# Mutating an antibody Fv against a Woesearchaeota DUF59 protein

Target, a DUF59 domain-containing protein from a Candidatus Woesearchaeota archaeon (possibly just one domain): MISKKELIEIFEDVIDPEINIDIWTMGLIYDYKIEKDRVWIKMTFTTPTCPFGPELIEEIKSKVLNKGLEFCDIDITFEPPWKPSEDLKEMLGIVD

Starting Fv: VH: EVQLQQSGTVLARPGASVKMSCEASGYDSTYQWIHWVKQRPGQGLEWIGAIDMKYGGTSYIQKFKGKAKLTAVTSTTSVYMELSSLTNEDSAVYYCTLFLFKHMEGYWGQGTLVTVSA VL: EIVLTQSPVTLSVTPGDSVSLSCRASRDVYIYLHWFQQTSHESPRLLIKYISQSSSGIPSRFSGSGSGTDFTLSINSVETEDFGMYFCQQLINLPYTFGGGTKLEIK

The two are predicted to dock like this:
């Protein structure tokens, strides 16, 4: 069984290649559930047509399954649409 | 150029075990899973499981847990599938495949024929 | 596990006909739906990736469409080399299941 801390560390190790910031800090992970032999992840991308989406999902699955879990279930959603947090906007130098 | 080279035809008796190989070359990617697929004569494709070539993590469909065992040798680009307790139902062609997500391209080995006969 | 249901099971056509093959998923597979062709006794080959993108070297007569749970492979003006088996596969969640296949055969 993976711990909450271990799962978050995996998310912090997965870098969005467009922005060069990890998917946890970016707020791309909307929800997750940890069970004995599996993890469920509800996540999004910065746009519905993100060209790096398949590669990011494969990286997440690889890292989770290599912790000894049998399943890593991913649900992709764009409801709500992703928006950067105020902290992320400061990190990126974005001014509304 | 990506190549998946599989080991040759195997003839086995019921109850035995067989081990087949898949050697992958010609690609450069960090997170590569080799997938294994079964096809009985005249039938469809059945996903068995997959193994991470670098870290050795595995995933199996429930039907093949305990039947198939996937291993990788980190010093080479080879992965192996062992099938145990063979029956006539295990007579099939077994493919290894890989999908390079970076290039969005899929590749298949030539297949390994396993024949189980009394 | 995600079930992919392909129809029809067999499709008999004359070269020059245009056809559509269906794949229906038991849940949303987003863009992670691919089509494979298997002609003769050879290994399957990737035909269409991510619903609608042609794999390298695939003739333009092959196209894919669909979204959510309903997907279609279209062949415009079937040629004699196109007869064989067609499979869909999802790669959103393990296990990465295949559909049962559609056999395209000469009438």
């Amino acid at each position: 069984m993976i711990s909450k801390k271990e799962l978050i560390e995996i998310f912090e190790d997965v870098i969005d290649p467009e922005i060069n910031i990890d998917i946890w800090t970016m707020g791309l992970i909307y929800d997750y559930k940890i069970e004995k032999d599996r993890v469920w992840i509800k996540m999004t991308f910065t746009t519905p047509t993100c060209p790096f989406g398949p590669e990011l999902i494969e990286e997440i699955k690889s890292k989770v399954l290599n912790k000894g879990l049998e399943f890593c279930d991913i649900d992709i959603t764009f409801e709500p649409p992703w928006k950067p947090s105020e902290d992320l906007k400061e990190m990126l130098g974005i001014v509304d | 150029e990506v190549q998946l080279q599989q080991s040759g035809t195997v003839l086995a008796r019921p109850g035995a075990s067989v081990k087949m190989s898949c050697e992958a070359s010609g690609y450069d990617s960090t997170y590569q899973w080799i997938h294994w697929v079964k096809q009985r004569p005249g039938q469809g494709l059945e996903w068995i499981g997959a193994i991470d070539m670098k870290y050795g993590g595995t995933s199996y469909i429930q039907k093949f847990k305990g039947k198939a065992k996937l291993t990788a040798v980190t010093s080479t680009t080879s992965v192996y599938m062992e099938l145990s307790s063979l029956t006539n139902e295990d007579s099939a062609v077994y493919y290894c495949t890989l999908f390079l997500f970076k290039h969005m391209e899929g590749y298949w080995g030539q297949g390994t024929l396993v024949t189980v006969s009394a | 596990e995600i079930v992919l249901t392909q129809s029809p099971v067999t499709l008999s056509v004359t070269p020059g006909d245009s056809v559509s093959l269906s794949c229906r998923a038991s849940r949303d597979v987003y863009i992670y739906l691919h089509w494979f062709q298997q002609t003769s006794h050879e290994s399957p080959r990737l035909l269409i990736k991510y619903i609608s993108q042609s794999s390298s070297g695939i003739p333009s007569r092959f196209s894919g469409s669909g979204s959510g749970t309903d997907f279609t492979l279209s062949i415009n003006s079937v040629e004699t080399e196109d007869f064989g088996m067609y499979f869909c596969q999802q790669l959103i969640n393990l296990p990465y299941t295949f559909g049962g296949g559609t056999k395209l055969e000469i009438k």

The site centered on a target helix running from Phe52 to Asn66, flanked by a loop containing Pro51 and by strand residues Ile74 and Ile76. At the start, the heavy chain lay along the helix, while the light chain reached Pro54 and the strand.

All structures and outcomes here were computed, not measured. H: and L: mark the antibody's heavy and light chains, and unprefixed residue numbers belong to the target. Numbering is sequential along each chain. Each variant was built on, and compared with, the best design so far, called the parent.

## H:Ser59→Gly

With H:Ser59→Gly in CDR-H2, predicted binding was weaker. The serine had no consistent target contact, yet the variant could not be placed with confidence. Glycine may have loosened the local backbone, but the contacts offered no explanation.

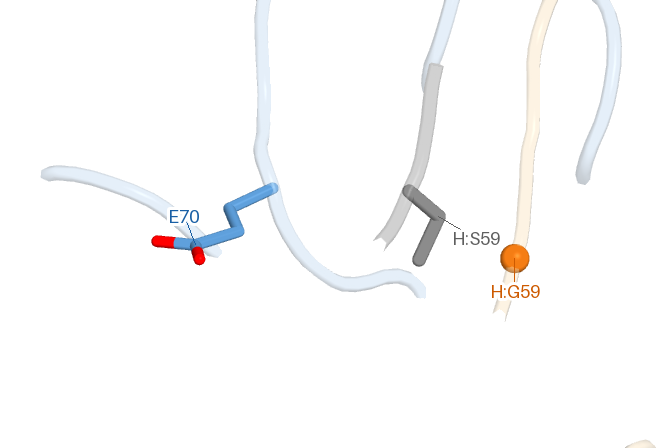
H:Ser59→Gly near Glu70, with the old side chain in gray, the new residue in orange and the target in blue. Dashes in these pictures mark polar contacts in a single prediction; only those that persist from model to model count as bonds in the text.

## H:Tyr31→Leu and L:Tyr30→Trp

Together, H:Tyr31→Leu and L:Tyr30→Trp left predicted binding about the same. In CDR-H1, the tyrosine had rested on Glu59 and Lys63, whereas leucine only grazed Ser62. In CDR-L1, tryptophan turned a marginal contact with Ile76 into broad packing on Phe45, Gly53, Pro54, Ile57, Ile76 and Phe78. Hydrogen bonds also rearranged elsewhere. Gains and losses may have canceled, and the parent stayed.

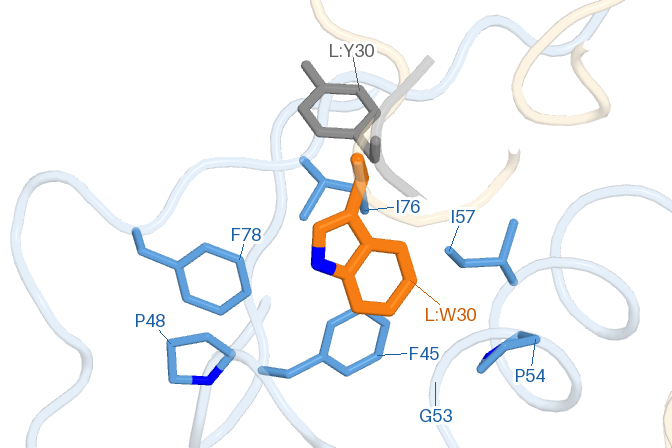
L:Tyr30→Trp with Phe45, Pro54, Ile57, Ile76 and Phe78.

## H:Phe101→Asp

H:Phe101→Asp was predicted to diminish binding. This CDR-H3 ring had lain against Pro54, Glu55 and Glu58, and the aspartate variant had no reliable pose. Removing a broad nonpolar surface and putting a carboxylate beside two glutamates probably both hurt.

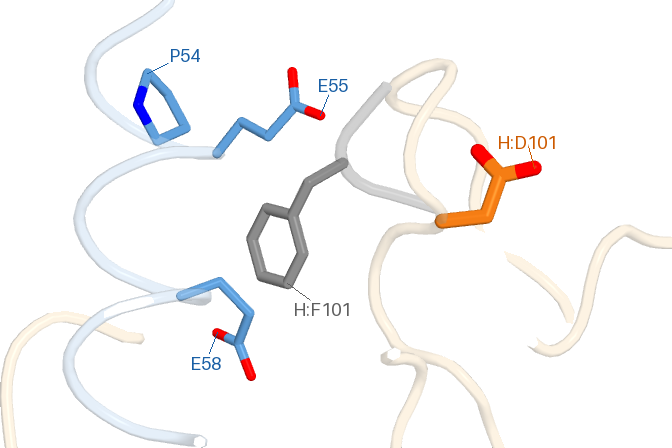
H:Phe101→Asp overlaid on the parent's pose, with Pro54, Glu55 and Glu58.

## L:Leu91→Ile

L:Leu91→Ile in CDR-L3 made predicted binding stronger. Leucine had made no lasting target contact, but isoleucine packed on Pro54. Moving the branch closer to the backbone apparently suited the proline ring, enough to outweigh a lost hydrogen bond between H:Trp33 and Ser62. This variant became the parent.

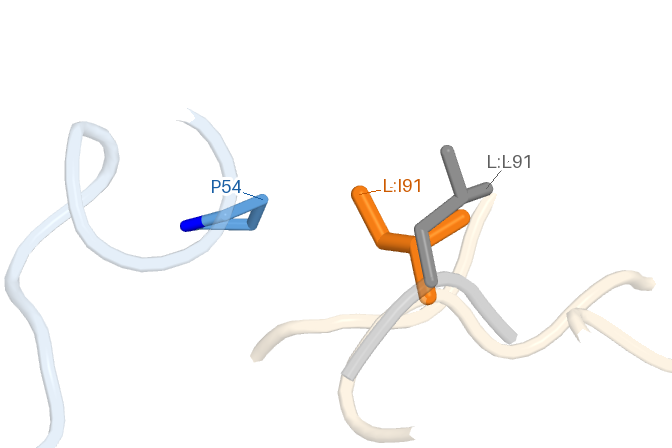
L:Leu91→Ile beside Pro54, with the old binder overlaid on the new pose.

## H:Phe101→Leu and L:Tyr32→Arg

Combining H:Phe101→Leu with L:Tyr32→Arg was computed to be strongly unfavorable. In the parent, H:Phe101 covered Pro54 and Glu55, while L:Tyr32 of CDR-L1 packed on Phe45, Cys50 and Pro54 and hydrogen-bonded to the Cys50 backbone. No dependable pose remained. Both rings bordering Pro54 had gone at once, so this variant could not apportion the damage.

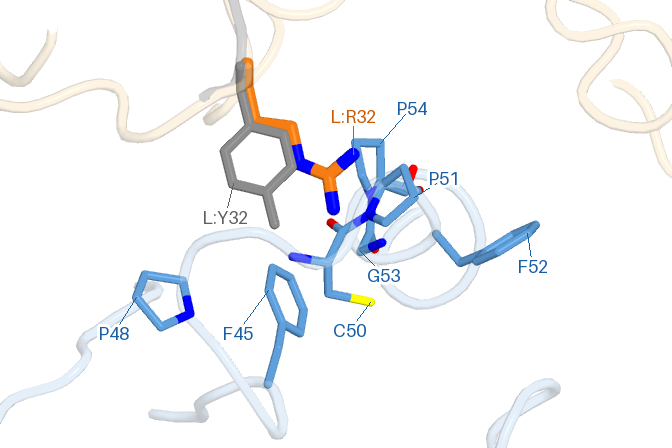
L:Tyr32→Arg overlaid on the parent's pose, with Phe45, Cys50, Pro51 and Pro54.

## H:Trp33→Glu and L:Ile92→Trp

Predicted binding was much weaker with H:Trp33→Glu and L:Ile92→Trp. The CDR-H1 tryptophan had spanned Glu58, Lys61 and Ser62, with a hydrogen bond to the Glu58 backbone, and L:Ile92 in CDR-L3 had rested on Ile76. The new complex was too uncertain to interpret. An acid near Glu58, crowding at Ile76, or both could have been responsible.

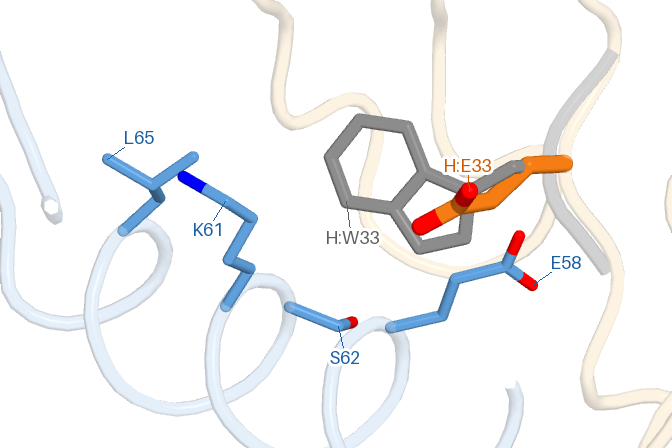
H:Trp33→Glu overlaid on the parent's pose, with Glu58, Lys61, Ser62 and Leu65.

## H:Tyr55→Gln and L:Ile92→Tyr

The pair H:Tyr55→Gln and L:Ile92→Tyr was predicted to diminish binding. In CDR-H2, glutamine replaced packing on Ser62 and Asn66 with a hydrogen bond to Asn66. L:Tyr92 kept the Ile76 contact and added a hydrogen bond to its backbone. Such bonds need not pay off, since polar groups must give up water to form them, but neither mutation was isolated.

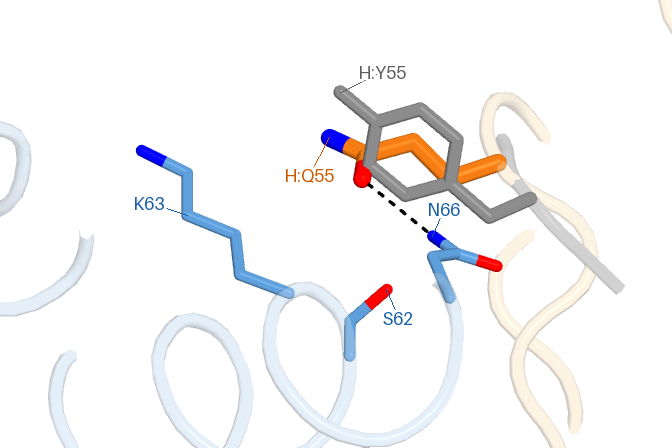
H:Tyr55→Gln with Ser62, Lys63 and Asn66.

## H:Phe101→Lys and L:Leu94→Gln

H:Phe101→Lys with L:Leu94→Gln was computed to be unfavorable. Lysine stayed against Glu55 without forming a salt bridge, and it lost Pro54. In CDR-L3, glutamine retained the leucine's packing on Lys61 and added a hydrogen bond to it, while H:Trp33 regained its bond to Ser62. These polar gains may not have made up for uncovering the proline.

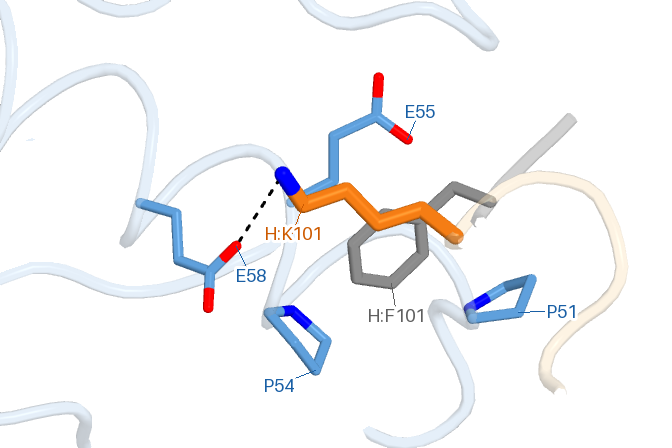
H:Phe101→Lys with Pro51, Pro54, Glu55 and Glu58.

## L:Tyr96→Leu

L:Tyr96→Leu in CDR-L3 left predicted binding far weaker. The tyrosine had only brushed Pro54 and Glu58, yet the leucine variant had no trustworthy placement. Such light contacts hardly explained the loss, although a shorter, wholly nonpolar side chain may have been a poor neighbor for Glu58.

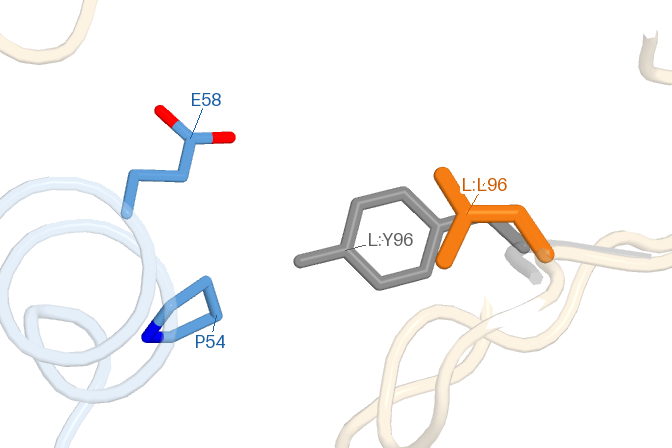
L:Tyr96→Leu overlaid on the parent's pose, with Pro54 and Glu58.

## H:Tyr55→Lys and L:Asn93→Ser

H:Tyr55→Lys and L:Asn93→Ser together were predicted to diminish binding sharply. The tyrosine had packed on Ser62 and Asn66, and the CDR-L3 asparagine had just reached Ile74. How the variant would sit was unclear. A positive charge near Lys63 was one possible problem, though the serine could also have contributed.

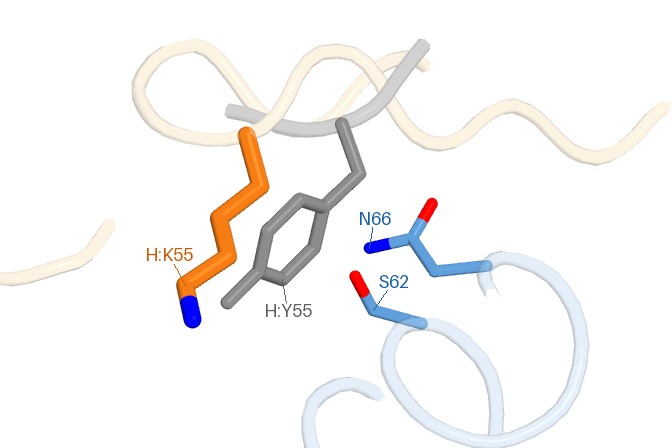
H:Tyr55→Lys with Ser62 and Asn66.

## H:Tyr55→Asn

H:Tyr55→Asn left predicted binding essentially unchanged. Asparagine traded the ring's packing on Ser62 and Asn66 for a hydrogen bond to Ser62. This polar end of the helix apparently did not require an aromatic partner here. With no gain, the parent kept its tyrosine.

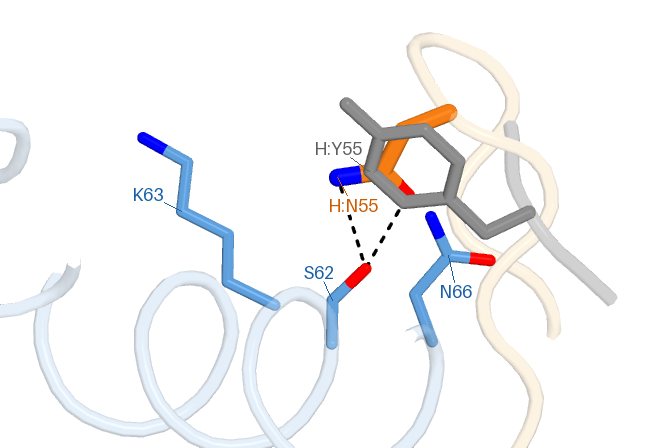
H:Tyr55→Asn with Ser62, Lys63 and Asn66.

## H:Phe101→Ile

Predicted binding was weaker after H:Phe101→Ile. Isoleucine held on to Glu55 but no longer packed on Pro54, and L:Tyr32 exchanged its packing on Cys50 for Gly53. Hydrophobicity alone seemed insufficient, perhaps because a compact side chain could not match the ring's reach.

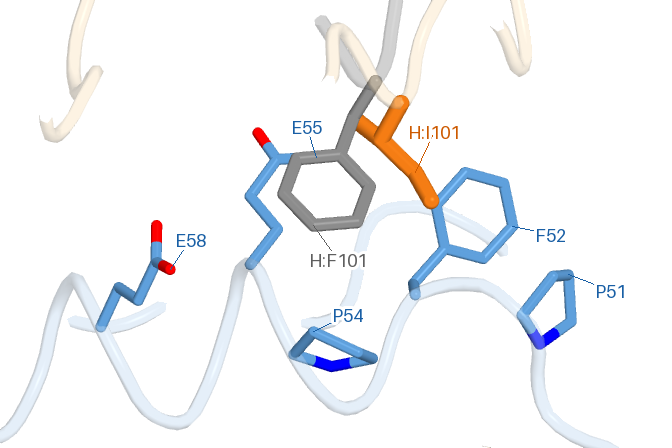
H:Phe101→Ile with Pro51, Phe52, Pro54, Glu55 and Glu58.

## H:Phe101→Leu

On its own, H:Phe101→Leu was computed to be highly unfavorable. The ring's packing on Pro54 and Glu55 gave way to an unresolved binding mode. This mutation was therefore enough for a large loss, leaving the effect of its earlier partner, L:Tyr32→Arg, unknown. The contacts did not reveal why leucine fared worse than isoleucine.

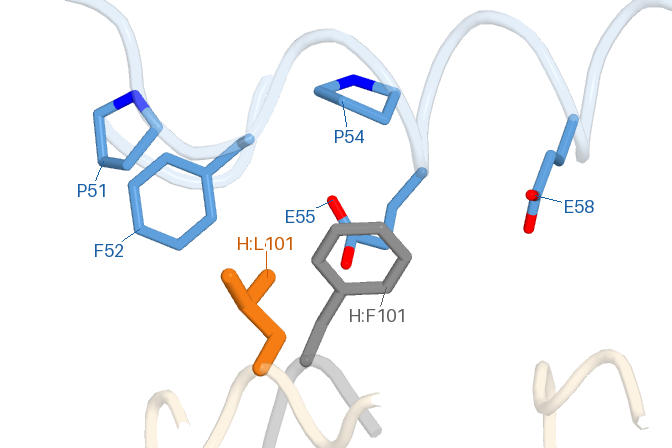
H:Phe101→Leu with Pro51, Phe52, Pro54, Glu55 and Glu58.

## L:Tyr30→Arg

L:Tyr30→Arg was predicted to diminish binding greatly. The tyrosine had packed on Phe78 in this parent, and arginine yielded no convincing complex. Since tryptophan had been tolerated here in an earlier pair, this nonpolar patch probably preferred a ring to a charge.

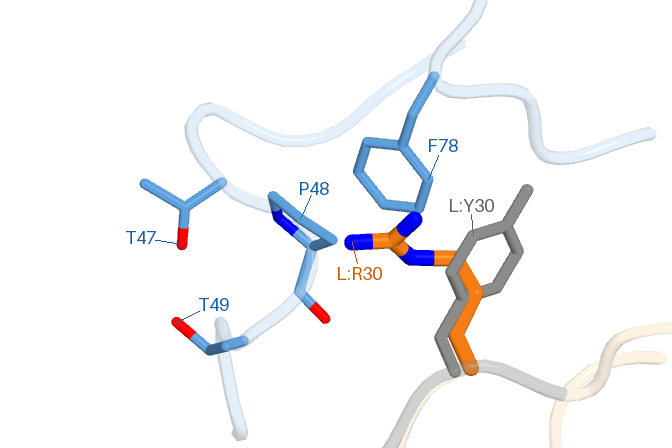
L:Tyr30→Arg overlaid on the parent's pose, with Thr47, Pro48, Thr49 and Phe78.

## L:Ile31→Arg

With L:Ile31→Arg in CDR-L1, predicted binding became much weaker. Isoleucine had sat against Thr49, whereas the variant's position on the target was uncertain. The loop from Pro48 to Pro51 had no acidic side chain, so a long cation likely found nothing there to offset the cost of burial.

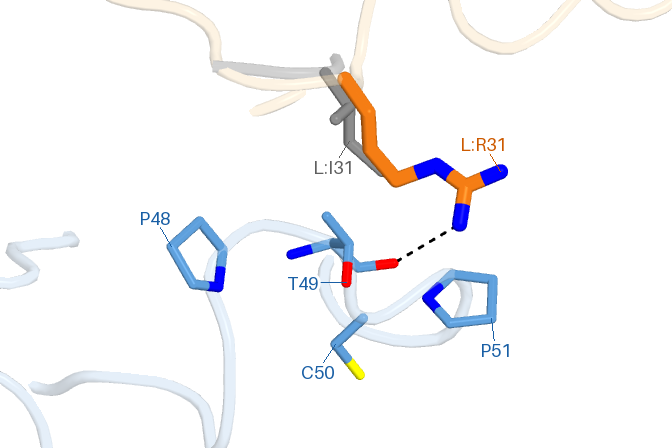
L:Ile31→Arg with Pro48, Thr49, Cys50 and Pro51.

## L:Tyr96→Arg

L:Tyr96→Arg was predicted to boost binding. Where tyrosine had only skimmed Pro54 and Glu58, arginine formed a salt bridge with Glu58. It had the length and charge to engage that carboxylate, which plausibly explained the contrast with leucine. The variant became the parent, retaining L:Ile91.

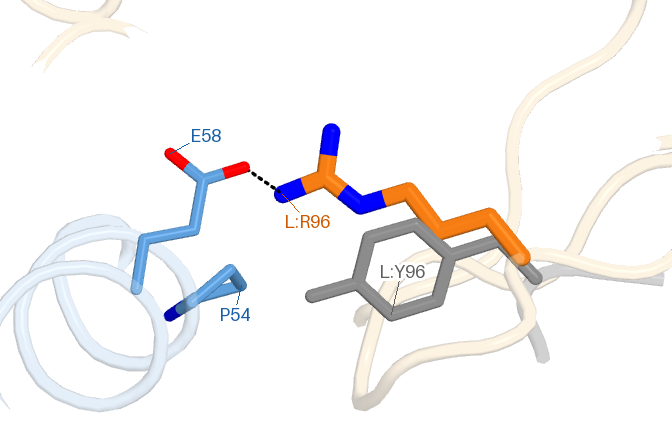
L:Tyr96→Arg with Pro54 and Glu58.

## H:Gly57→Thr and L:Ile91→Phe

The combination of H:Gly57→Thr and L:Ile91→Phe was computed to be favorable. Threonine gave CDR-H2 a contact with Leu65 that glycine had lacked, and phenylalanine took over the packing on Pro54. H:Tyr55 also reached Lys63, and L:Leu94 reached Glu58. Meanwhile, H:Trp33 and H:His35 lost hydrogen bonds to Glu58, and H:Trp33 left Lys61.

Better nonpolar coverage may have outweighed those losses, though neither mutation could be credited alone. Both were carried forward.

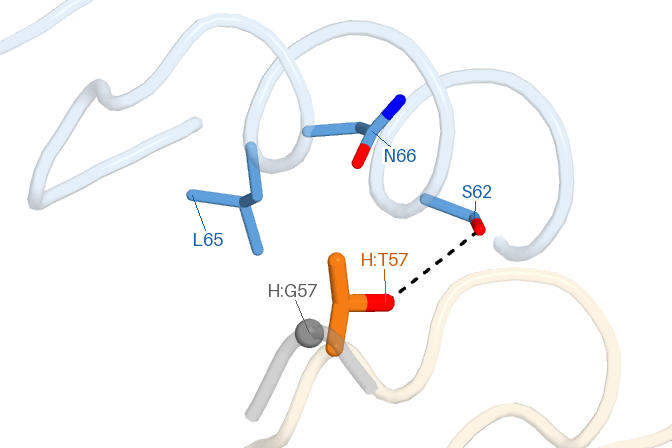
H:Gly57→Thr with Ser62, Leu65 and Asn66.

## H:Tyr55→Arg and H:Phe101→Tyr

Predicted binding was far weaker with H:Tyr55→Arg and H:Phe101→Tyr. The original rings had packed on Ser62, Lys63 and Asn66, and on Phe52, Pro54 and Glu55, respectively. The Fv shifted, and neither replacement held a stable contact. H:Met104 and L:Tyr32 also left Pro51, and L:Leu94 left Glu58. Repulsion from Lys63 or an ill-fitting hydroxyl could have contributed, but the pair did not distinguish them.

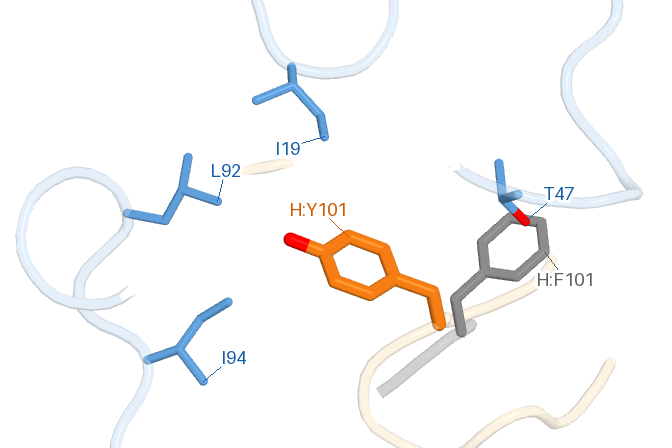
H:Phe101→Tyr with target residues Ile19, Thr47, Leu92 and Ile94, the old binder overlaid on the new pose.

## The resulting design

The best design carried H:Gly57→Thr, L:Leu91→Phe (by way of isoleucine) and L:Tyr96→Arg. Its predicted binding was much stronger than that of the starting Fv, and its interface was modeled with confidence.

Final Fv: VH: EVQLQQSGTVLARPGASVKMSCEASGYDSTYQWIHWVKQRPGQGLEWIGAIDMKYGTTSYIQKFKGKAKLTAVTSTTSVYMELSSLTNEDSAVYYCTLFLFKHMEGYWGQGTLVTVSA VL: EIVLTQSPVTLSVTPGDSVSLSCRASRDVYIYLHWFQQTSHESPRLLIKYISQSSSGIPSRFSGSGSGTDFTLSINSVETEDFGMYFCQQFINLPRTFGGGTKLEIK

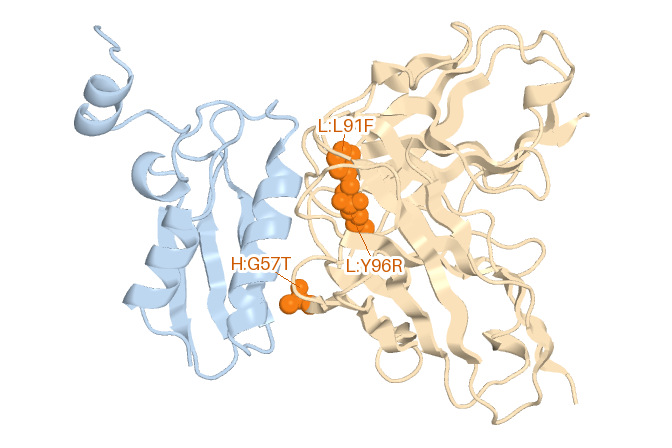
The final complex, with the target in pale blue, the Fv in pale orange and the side chains that differ from the start as orange spheres.

## What this target wants from a binder

The predictions favored nonpolar cover around Pro54, supplied by H:Phe101, L:Tyr32 and L:Phe91. Every variant replacing H:Phe101 lost ground, even with another hydrophobic residue. Beside that core, they favored an aromatic at L:30 facing Ile76 and Phe78, and isoleucine at L:31 against Thr49. L:Ile92 on Ile76 and H:Trp33 on the helix also looked worth keeping, though they were changed only in pairs.

Along the helix, the predictions favored L:Arg96 paired with Glu58, and H:Thr57 against Leu65 in combination with L:Phe91. Position H:55 accepted either tyrosine or asparagine near Ser62.

They argued against arginine at L:30 or L:31, leucine at L:96, glycine at H:59 and an acid beside the helix glutamates. Variants with a cation at H:55 also fared badly, with another mutation present each time. Overall, the predictions favored preserving the packing around Pro54 and adding charge only where it could form a salt bridge.